The target was a ferredoxin from Bacillota, an iron-sulfur protein of the kind that carries electrons. Its site combined a helix bearing exposed hydrophobic side chains, the loops on either side of that helix, and a neighbouring pair of aromatic residues.

Target sequence: MGKVLLVNHLRCVGCGTCEVVCSLVHEGICSPVLSRIRIVRHEKKGYHIPITCASCEKAPCIEACPMEAIQKDKETGGVILHQDQCIGCKQCIQSCPFGHINFNFEKGTAFKCDLCQGDPQCVKFCWTQAISFTSLDAAIDAKRQTFADRIMKELKQET

Starting minibinder, 63 residues: DVYDKVIEFLEKLKKFGVDDWIVEVIMRILKRFEDLDDEVNDEGVENVIKLLELIIDIAEKKK

The predicted pose of the binder on its target:
């Protein structure tokens, strides 16, 4: 059974440690524009949401790629983009419903999360445990708990 | 004690002149320590310190 990245945005503080480690592991440099995982920050509303690959079963990015450069890895369940086969058409970027896939203008290719081949570094370095790597069943249960916690928080904030 | 290590690391960063983005990461961590002090995971903080030390090593090699 493949594992998926699970995001509990209620634990995310928006620090960017996951972005640093992700760009370092994949590109050898600390650059936010090269990180696969990206935090959406809304300072006015005070939320921070890490956006990464959902490991879709029927991945729109796979279906959109005219070069078949994107494939699902059956061992890890990760969706892998092979940059050496990418022609830079950006169809995968338009097809991802989560806005996860990005483009490297210097190389002329798209890039995305690959689960670090089953060993995601963003999970290891997330000091608030907002990102975890777990089975689908456990991820579903955790989402139910997150929703319940949110409802209880809203009930406590009533005037 | 763990927070003392983070402060000590910030002094090292100023010495080496790291990128603005890295400084922003550090400042976001410090800003949250007041709000999350009782929820901070000691092992996770050690991992962050390891990452910051690696960043310094990389920055030193760029010079």
């Amino acid at each position: 059974m493949g594992k998926v990245l699970l995001v509990n945005h209620l634990r995310c503080v928006g620090c960017g440690t996951c972005e640093v480690v992700c760009s370092l592991v994949h590109e050898g440099i600390c650059s936010p524009v090269l990180s696969r995982i990206r935090i959406v920050r809304h300072e006015k509303k005070g939320y921070h949401i890490p956006i990464t690959c959902a490991s879709c079963e029927k991945a729109p990015c796979i279906e959109a790629c005219p070069m078949e450069a994107i494939q699902k890895d059956k061992e890890t369940g990760g969706v892998i983009l092979h940059q050496d086969q990418c022609i830079g058409c950006k169809q995968c970027i338009q097809s991802c419903p989560f806005g996860h896939i990005n483009f490297n203008f210097e190389k002329g290719t798209a890039f995305k999360c690959d689960l670090c081949q089953g060993d995601p570094q963003c999970v290891k370095f997330c000091w608030t445990q907002a990102i975890s790597f777990t089975s689908l069943d456990a991820a579903i249960d955790a989402k139910r708990q997150t929703f319940a916690d949110r409802i209880m928080k809203e009930l406590k904030q009533e005037t | 004690d763990v927070y003392d290590k983070v402060i000590e690391f910030l002094e090292k960063l100023k010495k080496f002149g790291v990128d603005d983005w890295i400084v922003e990461v550090i400042m976001r961590i410090l800003k949250r320590f007041e709000d999350l002090d009782d929820e901070v995971n000691d092992e996770g903080v050690e991992n962050v310190i390891k990452l910051l030390e690696l960043i310094i090593d990389i920055a030193e090699k760029k010079k």

The binder faced the site with its second and third helices. Every effect on binding described here is a prediction, obtained by evaluating computer-built structures rather than by experiment. Mutations always refer to the binder.

Design 1 made R28K in helix 2, and computed binding went down. The arginine had rested against target C15, close to the like-charged target R41, whereas the lysine variant could not be placed reliably. Lysine keeps the positive charge, so arginine's reach or its flat guanidinium group may have mattered.

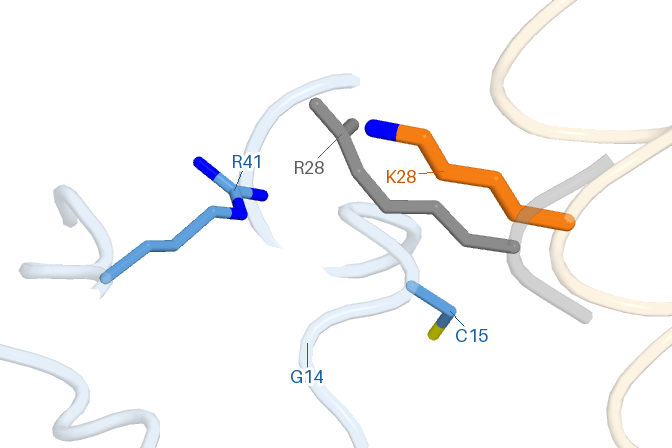
R28K beside target G14, C15 and R41, with the old side chain in gray, the new one in orange and target residues in blue. In every panel, a dashed line is a polar contact in that particular model; the description keeps to bonds found in a majority of the models.

Design 2, I22A+R28K+V48E, was predicted to bind worse than the start. Binder I22 had touched target V20 and C30, while binder V48 had no consistent partner. No dependable binding mode emerged, and since R28K had already hurt alone, the effect of the other two stayed unclear.

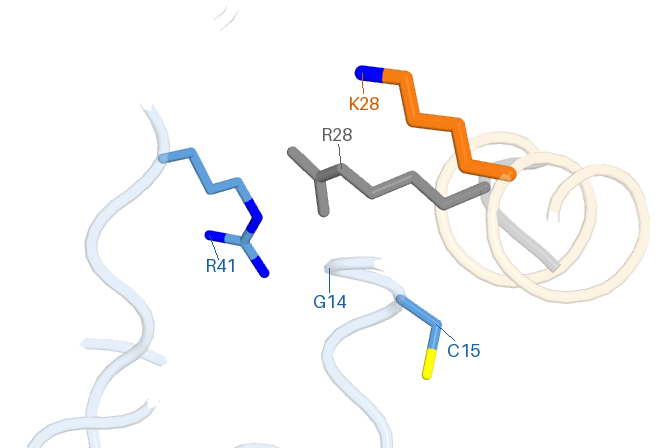
R28K, overlaid on the earlier design's pose, near target G14, C15 and R41.

Design 3 introduced L51M in helix 3, and the modelled interface improved. Leucine had sat against target V20, V21 and F125. Methionine kept V20 and F125 but traded V21 for T17, and binder V25 picked up target C15. A longer, unbranched side chain probably adapted better to this mostly nonpolar surface. This became the best design so far.

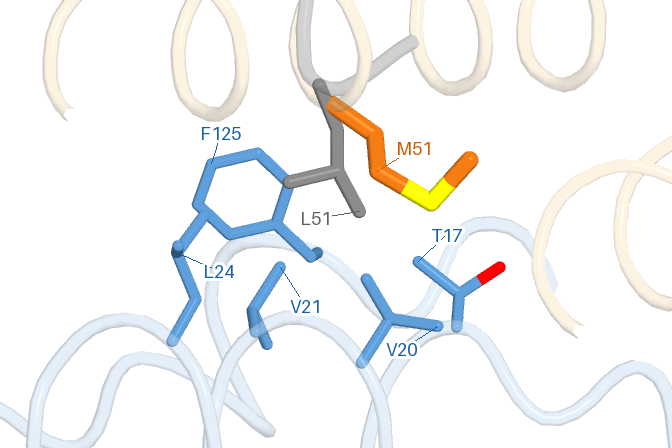
L51M among target T17, V20, V21, L24 and F125.

Design 4 added N47K+V48H+K62R to it, and computed binding fell sharply. Binder N47 had hydrogen-bonded to the backbone of target F125 and leaned on F125 and W127, while binder K62 had bonded to the backbone of target G28. Binder V48 had made no lasting contact. The new complex was too uncertain to show which mutation did the damage.

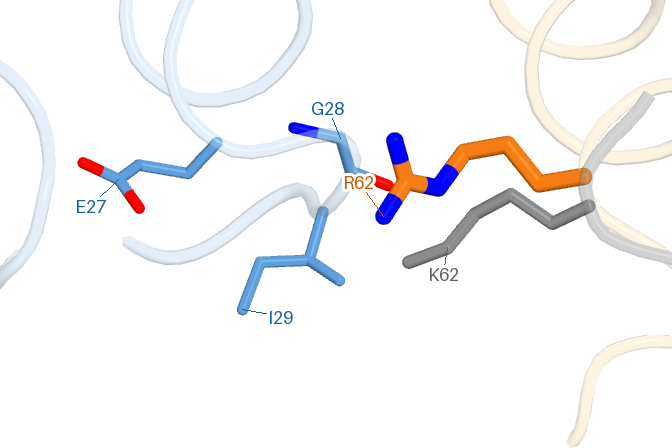
K62R, superimposed on the earlier design's pose, with target E27, G28 and I29.

Design 5 carried W21F+I22A+I29S+K62R and was predicted to bind worse than the L51M design. Phenylalanine retained the tryptophan's target partners, E19, V20, C30, S31 and P32. However, binder A22 held only target C30, S29 gave up target W127 and merely grazed C15 and T17, and R62 lost the bond to target G28. Thinner packing along helix 2 may have outweighed some gains, including a hydrogen bond from binder R28 to the backbone of target C15.

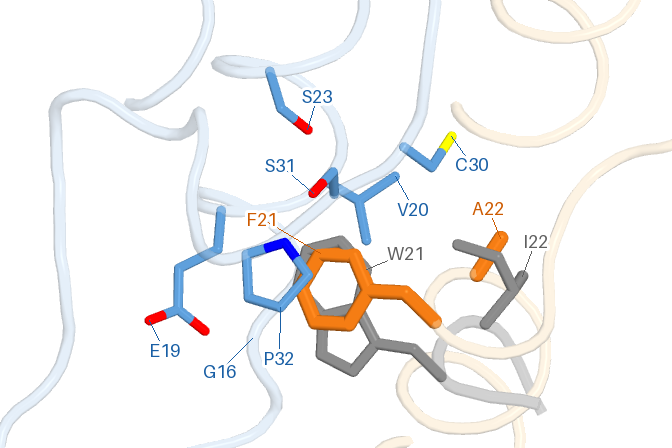
W21F and I22A facing target E19, V20, C30, S31 and P32.

With K50Q+M51I+I55N+K62R in design 6, the modelled interface deteriorated. All four sat in helix 3, where K50 had touched target F125, M51 had covered target T17, V20 and F125, I55 had met target V20, L24 and C30, and K62 had bonded to target G28. The variant's placement was unreliable, though a polar asparagine on a hydrophobic patch was a plausible suspect.

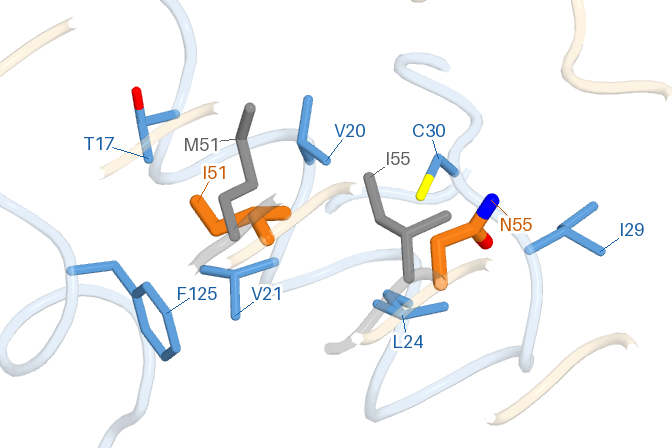
M51I and I55N with target T17, V20, L24, C30 and F125.

Design 7, F33E+K50Y+M51V, lowered computed binding. Binder F33 had lain against target W127, and K50 and M51 against target F125. There was no trustworthy new arrangement to inspect. Putting a charge beside the tryptophan or shortening residue 51 could each have cost nonpolar contact.

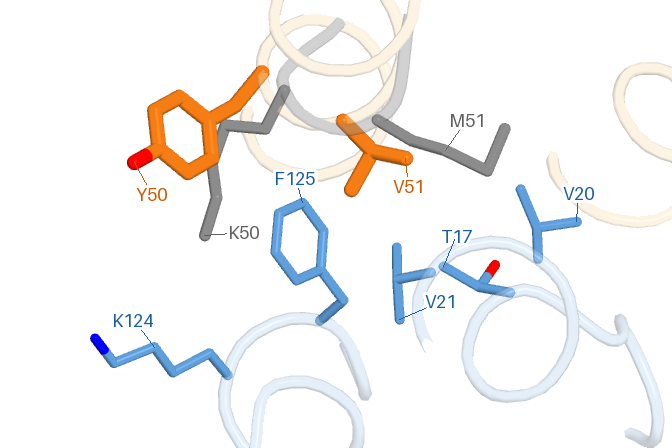
M51V and K50Y, laid onto the earlier design's pose, near target T17, V20, K124 and F125.

Design 8 combined W21V+F33M+N47V, and computed binding was essentially unchanged. The valine at binder position 21 reached only target P32, M33 stayed on target W127, and V47 kept both target aromatics but lost the backbone hydrogen bond. Binder V25 gained target T17. The contacts did not explain why those losses cost so little, and the L51M design remained the best so far.

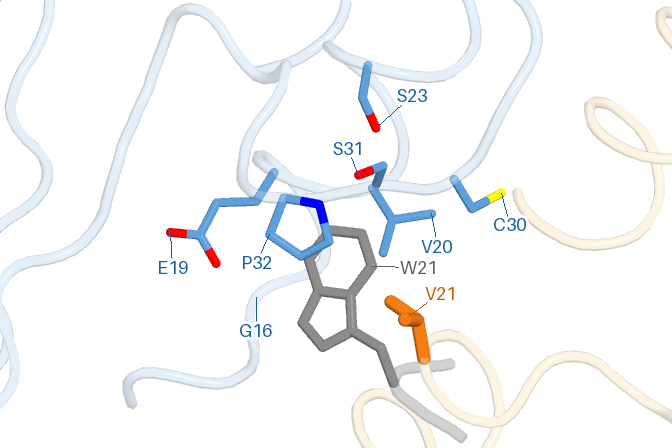
W21V opposite target E19, V20, C30, S31 and P32.

Design 9 made I29S alone and was predicted to bind worse. Isoleucine had bridged target C15 and W127 from helix 2, and with serine the binder found no well-defined position. In this background, at least, that hydrophobic bridge seemed useful.

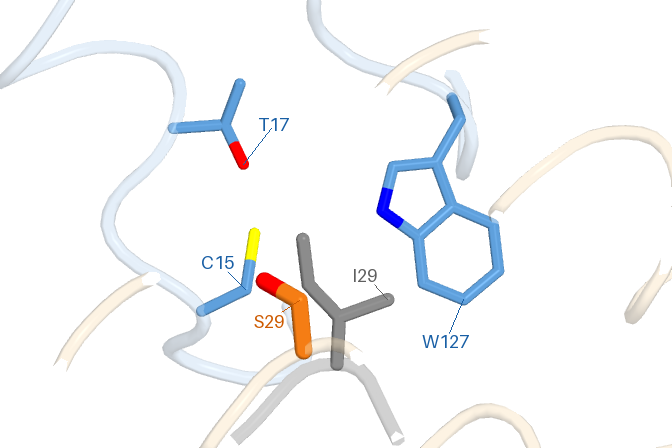
I29S next to target C15, T17 and W127.

In design 10, E43D+G44W+I55V, the modelled interface deteriorated badly. Binder E43 and G44 had only brushed target W127, whereas I55 had been seated on target V20, L24 and C30. A bulky tryptophan in place of glycine might have crowded the interface, or valine might have fallen short of its patch. The model was too uncertain to tell.

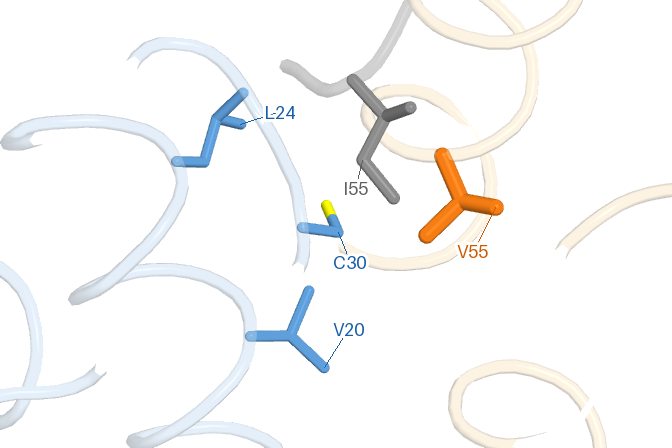
I55V beside target V20, L24 and C30.

Design 11 was the single mutation V25S, and computed binding dropped steeply. This helix 2 valine had fitted against target C15 and G16, and without it no convincing complex formed in the model. Glycine leaves the target backbone open to close approach, and a compact hydrophobe probably covered that spot better than a small hydroxyl group.

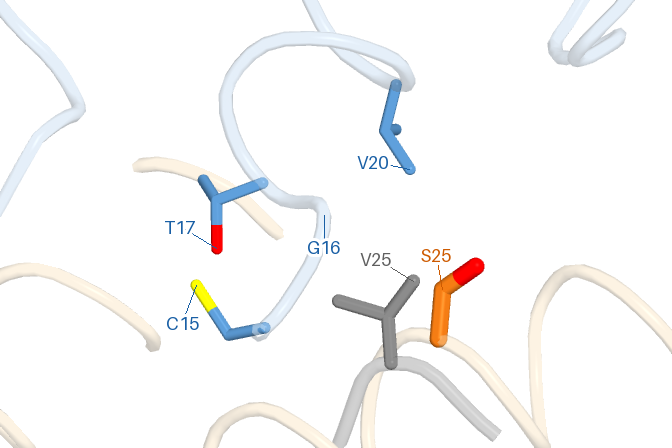
V25S, overlaid on the earlier design's pose, with target C15, G16, T17 and V20.

Design 12 brought together W21F+F33M+N47K+K62R, and computed binding went up. Binder F21 preserved the tryptophan's contacts, and M33 remained on target W127. Binder K47 still lay along target F125 and W127, but the backbone hydrogen bond moved from target F125 to K124. Lysine can suit such a spot, with its carbon chain against the rings and its amine reaching a carbonyl. Binder R62 touched target G28 without the former hydrogen bond.

Elsewhere, binder R32 bonded to target H48, binder E43 settled on target W127, and target V20 gained binder V25 while losing I22. No single mutation could be credited, and all four joined L51M in the best design so far. Since N47K and K62R were tolerated here, V48H became the likelier culprit in design 4, although the backgrounds differed.

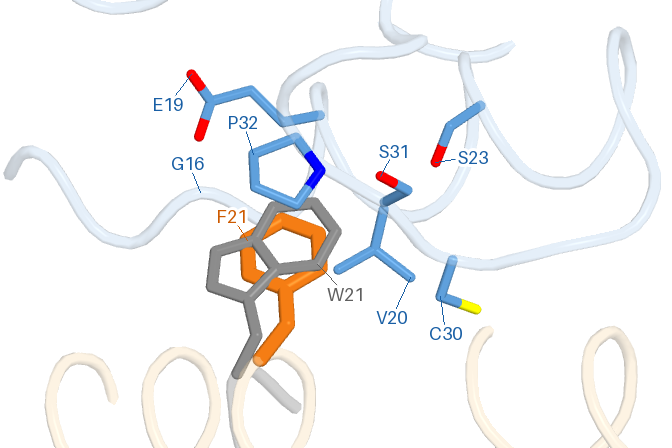
W21F against target E19, V20, C30, S31 and P32.

Design 13, M33F+L36K+L54Y, was predicted to bind much worse than design 12. Binder F33 still met target W127, but loop residue 36 lost it on becoming lysine, as did binder V40. Tyrosine 54 kept target F125, exchanged target L24 for V21 and hydrogen-bonded to target Q121. Meanwhile binder R32 lost its bonds to target V13 and H48. The new contacts apparently could not make up for the disrupted ones.

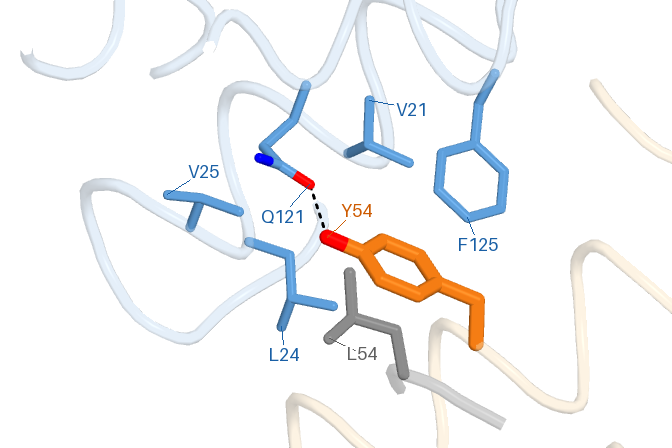
L54Y among target V21, L24, Q121 and F125.

Design 14 applied I29S+N41H, and the modelled interface improved. Serine only skimmed target C15, T17 and W127, and histidine lost the asparagine's faint touch on target W127. The gains lay elsewhere: binder R28 bonded to the backbone of target G14, binder V25 reached target T17, and binder I55 reached target V20. A smaller residue 29 may have let the binder settle differently, but I29S had hurt in design 9, so the benefit presumably depended on N41H or the mutations from design 12. Both mutations were carried forward.

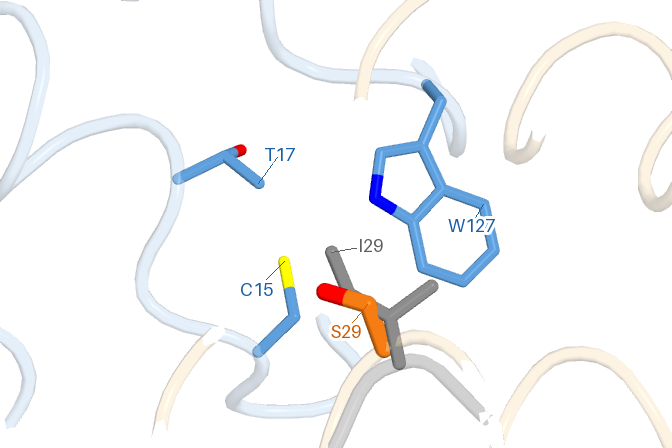
I29S with target C15, T17 and W127.

Design 15 tried V25I+S29M+V40F+I55V, and computed binding went far down. Binder V25 had nestled against target G16, T17 and V20, with S29 lightly touching nearby and V40 on target W127. Enlarging all three may have overfilled the interface, while I55V shortened the side chain on target V20, L24 and C30. No reliable pose was available to check either idea.

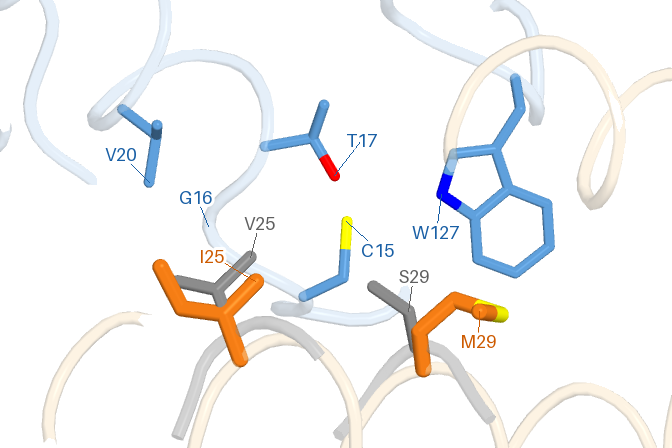
V25I and S29M near target C15, G16, T17, V20 and W127.

Design 16 isolated I55N and was predicted to bind far worse. Isoleucine had covered target V20, L24 and C30, and the asparagine variant could not be docked with confidence. Burying an amide there would likely strip away its water without supplying hydrogen-bond partners, which supported the suspicion from design 6.

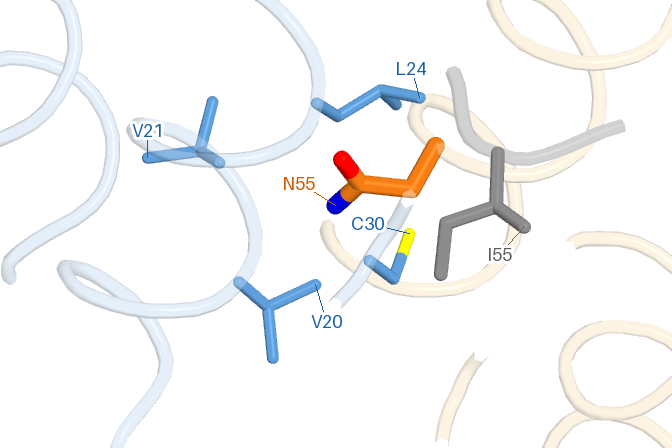
I55N facing target V20, V21, L24 and C30.

With D19S+L36M+I58D, design 17 was predicted to bind better than design 14. Binder loop residue 19 grazed target C30 before and after. Methionine 36 loosened the contact with target W127 and brushed V13, while binder R32 gained packing on W127. Aspartate 58 kept target L24 but lost G28. These shifts did not clearly account for the improvement, but all three mutations were kept.

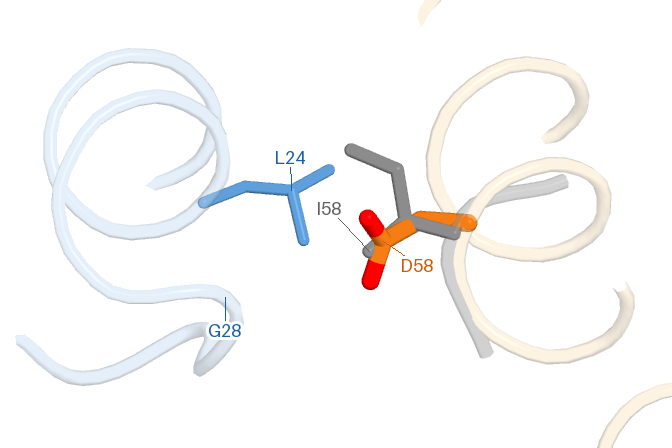
I58D beside target L24 and G28.

Design 18 added I22A+G44Q+I55V, and the modelled interface deteriorated severely. Binder I22 and I55 had both touched target C30, I55 had also covered target V20, and G44 had lain at the edge of target W127. The variant had no credible placement. Trimming both isoleucines may have uncovered their shared patch, though glutamine could also have crowded the tryptophan.

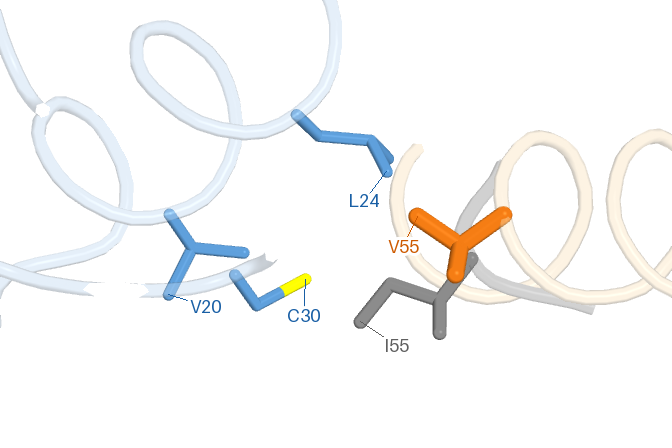
I55V, superimposed on the earlier design's pose, with target V20, L24 and C30.

The best design overall was design 17, which had a confidently modelled interface and was predicted to bind far better than the start. It carried D19S+W21F+I29S+F33M+L36M+N41H+N47K+L51M+I58D+K62R.

Final sequence: DVYDKVIEFLEKLKKFGVSDFIVEVIMRSLKRMEDMDDEVHDEGVEKVIKMLELIIDDAEKRK

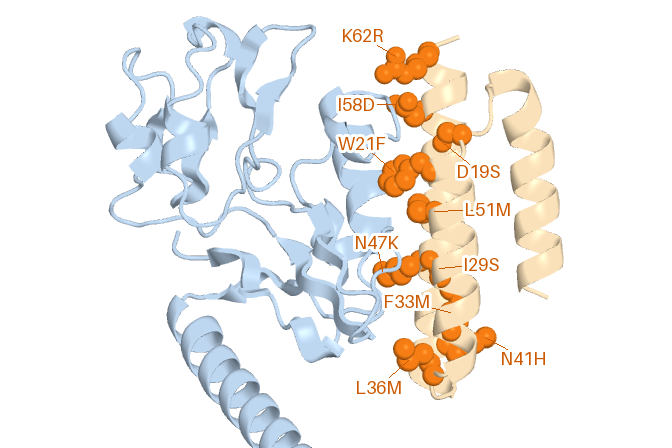
The whole final complex, with the target in pale blue, the binder in pale orange and side chains that differ from the start as orange spheres.

For this target, the predictions favored a closely fitted hydrophobic centre: binder V25 over target G16, T17 and V20, a flexible M51 between target T17, V20 and F125, and I55 on target V20 and C30. Single mutations supported each of these, as well as arginine over lysine at binder position 28. On one flank, binder F21 and I22 covered the area around target C30, although position 21 did not always need a ring. On the other, binder M33, V40, E43, K47, K50 and L54 offered nonpolar surface to target W127 and F125. Long basic side chains at binder positions 28, 32, 47 and 62 hydrogen-bonded to the target backbone at G14 and C15, V13, K124 and G28, respectively.

The predictions most clearly disfavored polar replacements at binder positions 25 and 55. Designs containing I22A, I55V, a beta-branched residue 51 or a larger residue 44 also fared worse, though always alongside other mutations. Serine at binder position 29 was favored only in the later combination, so it should be judged together with the rest of the sequence.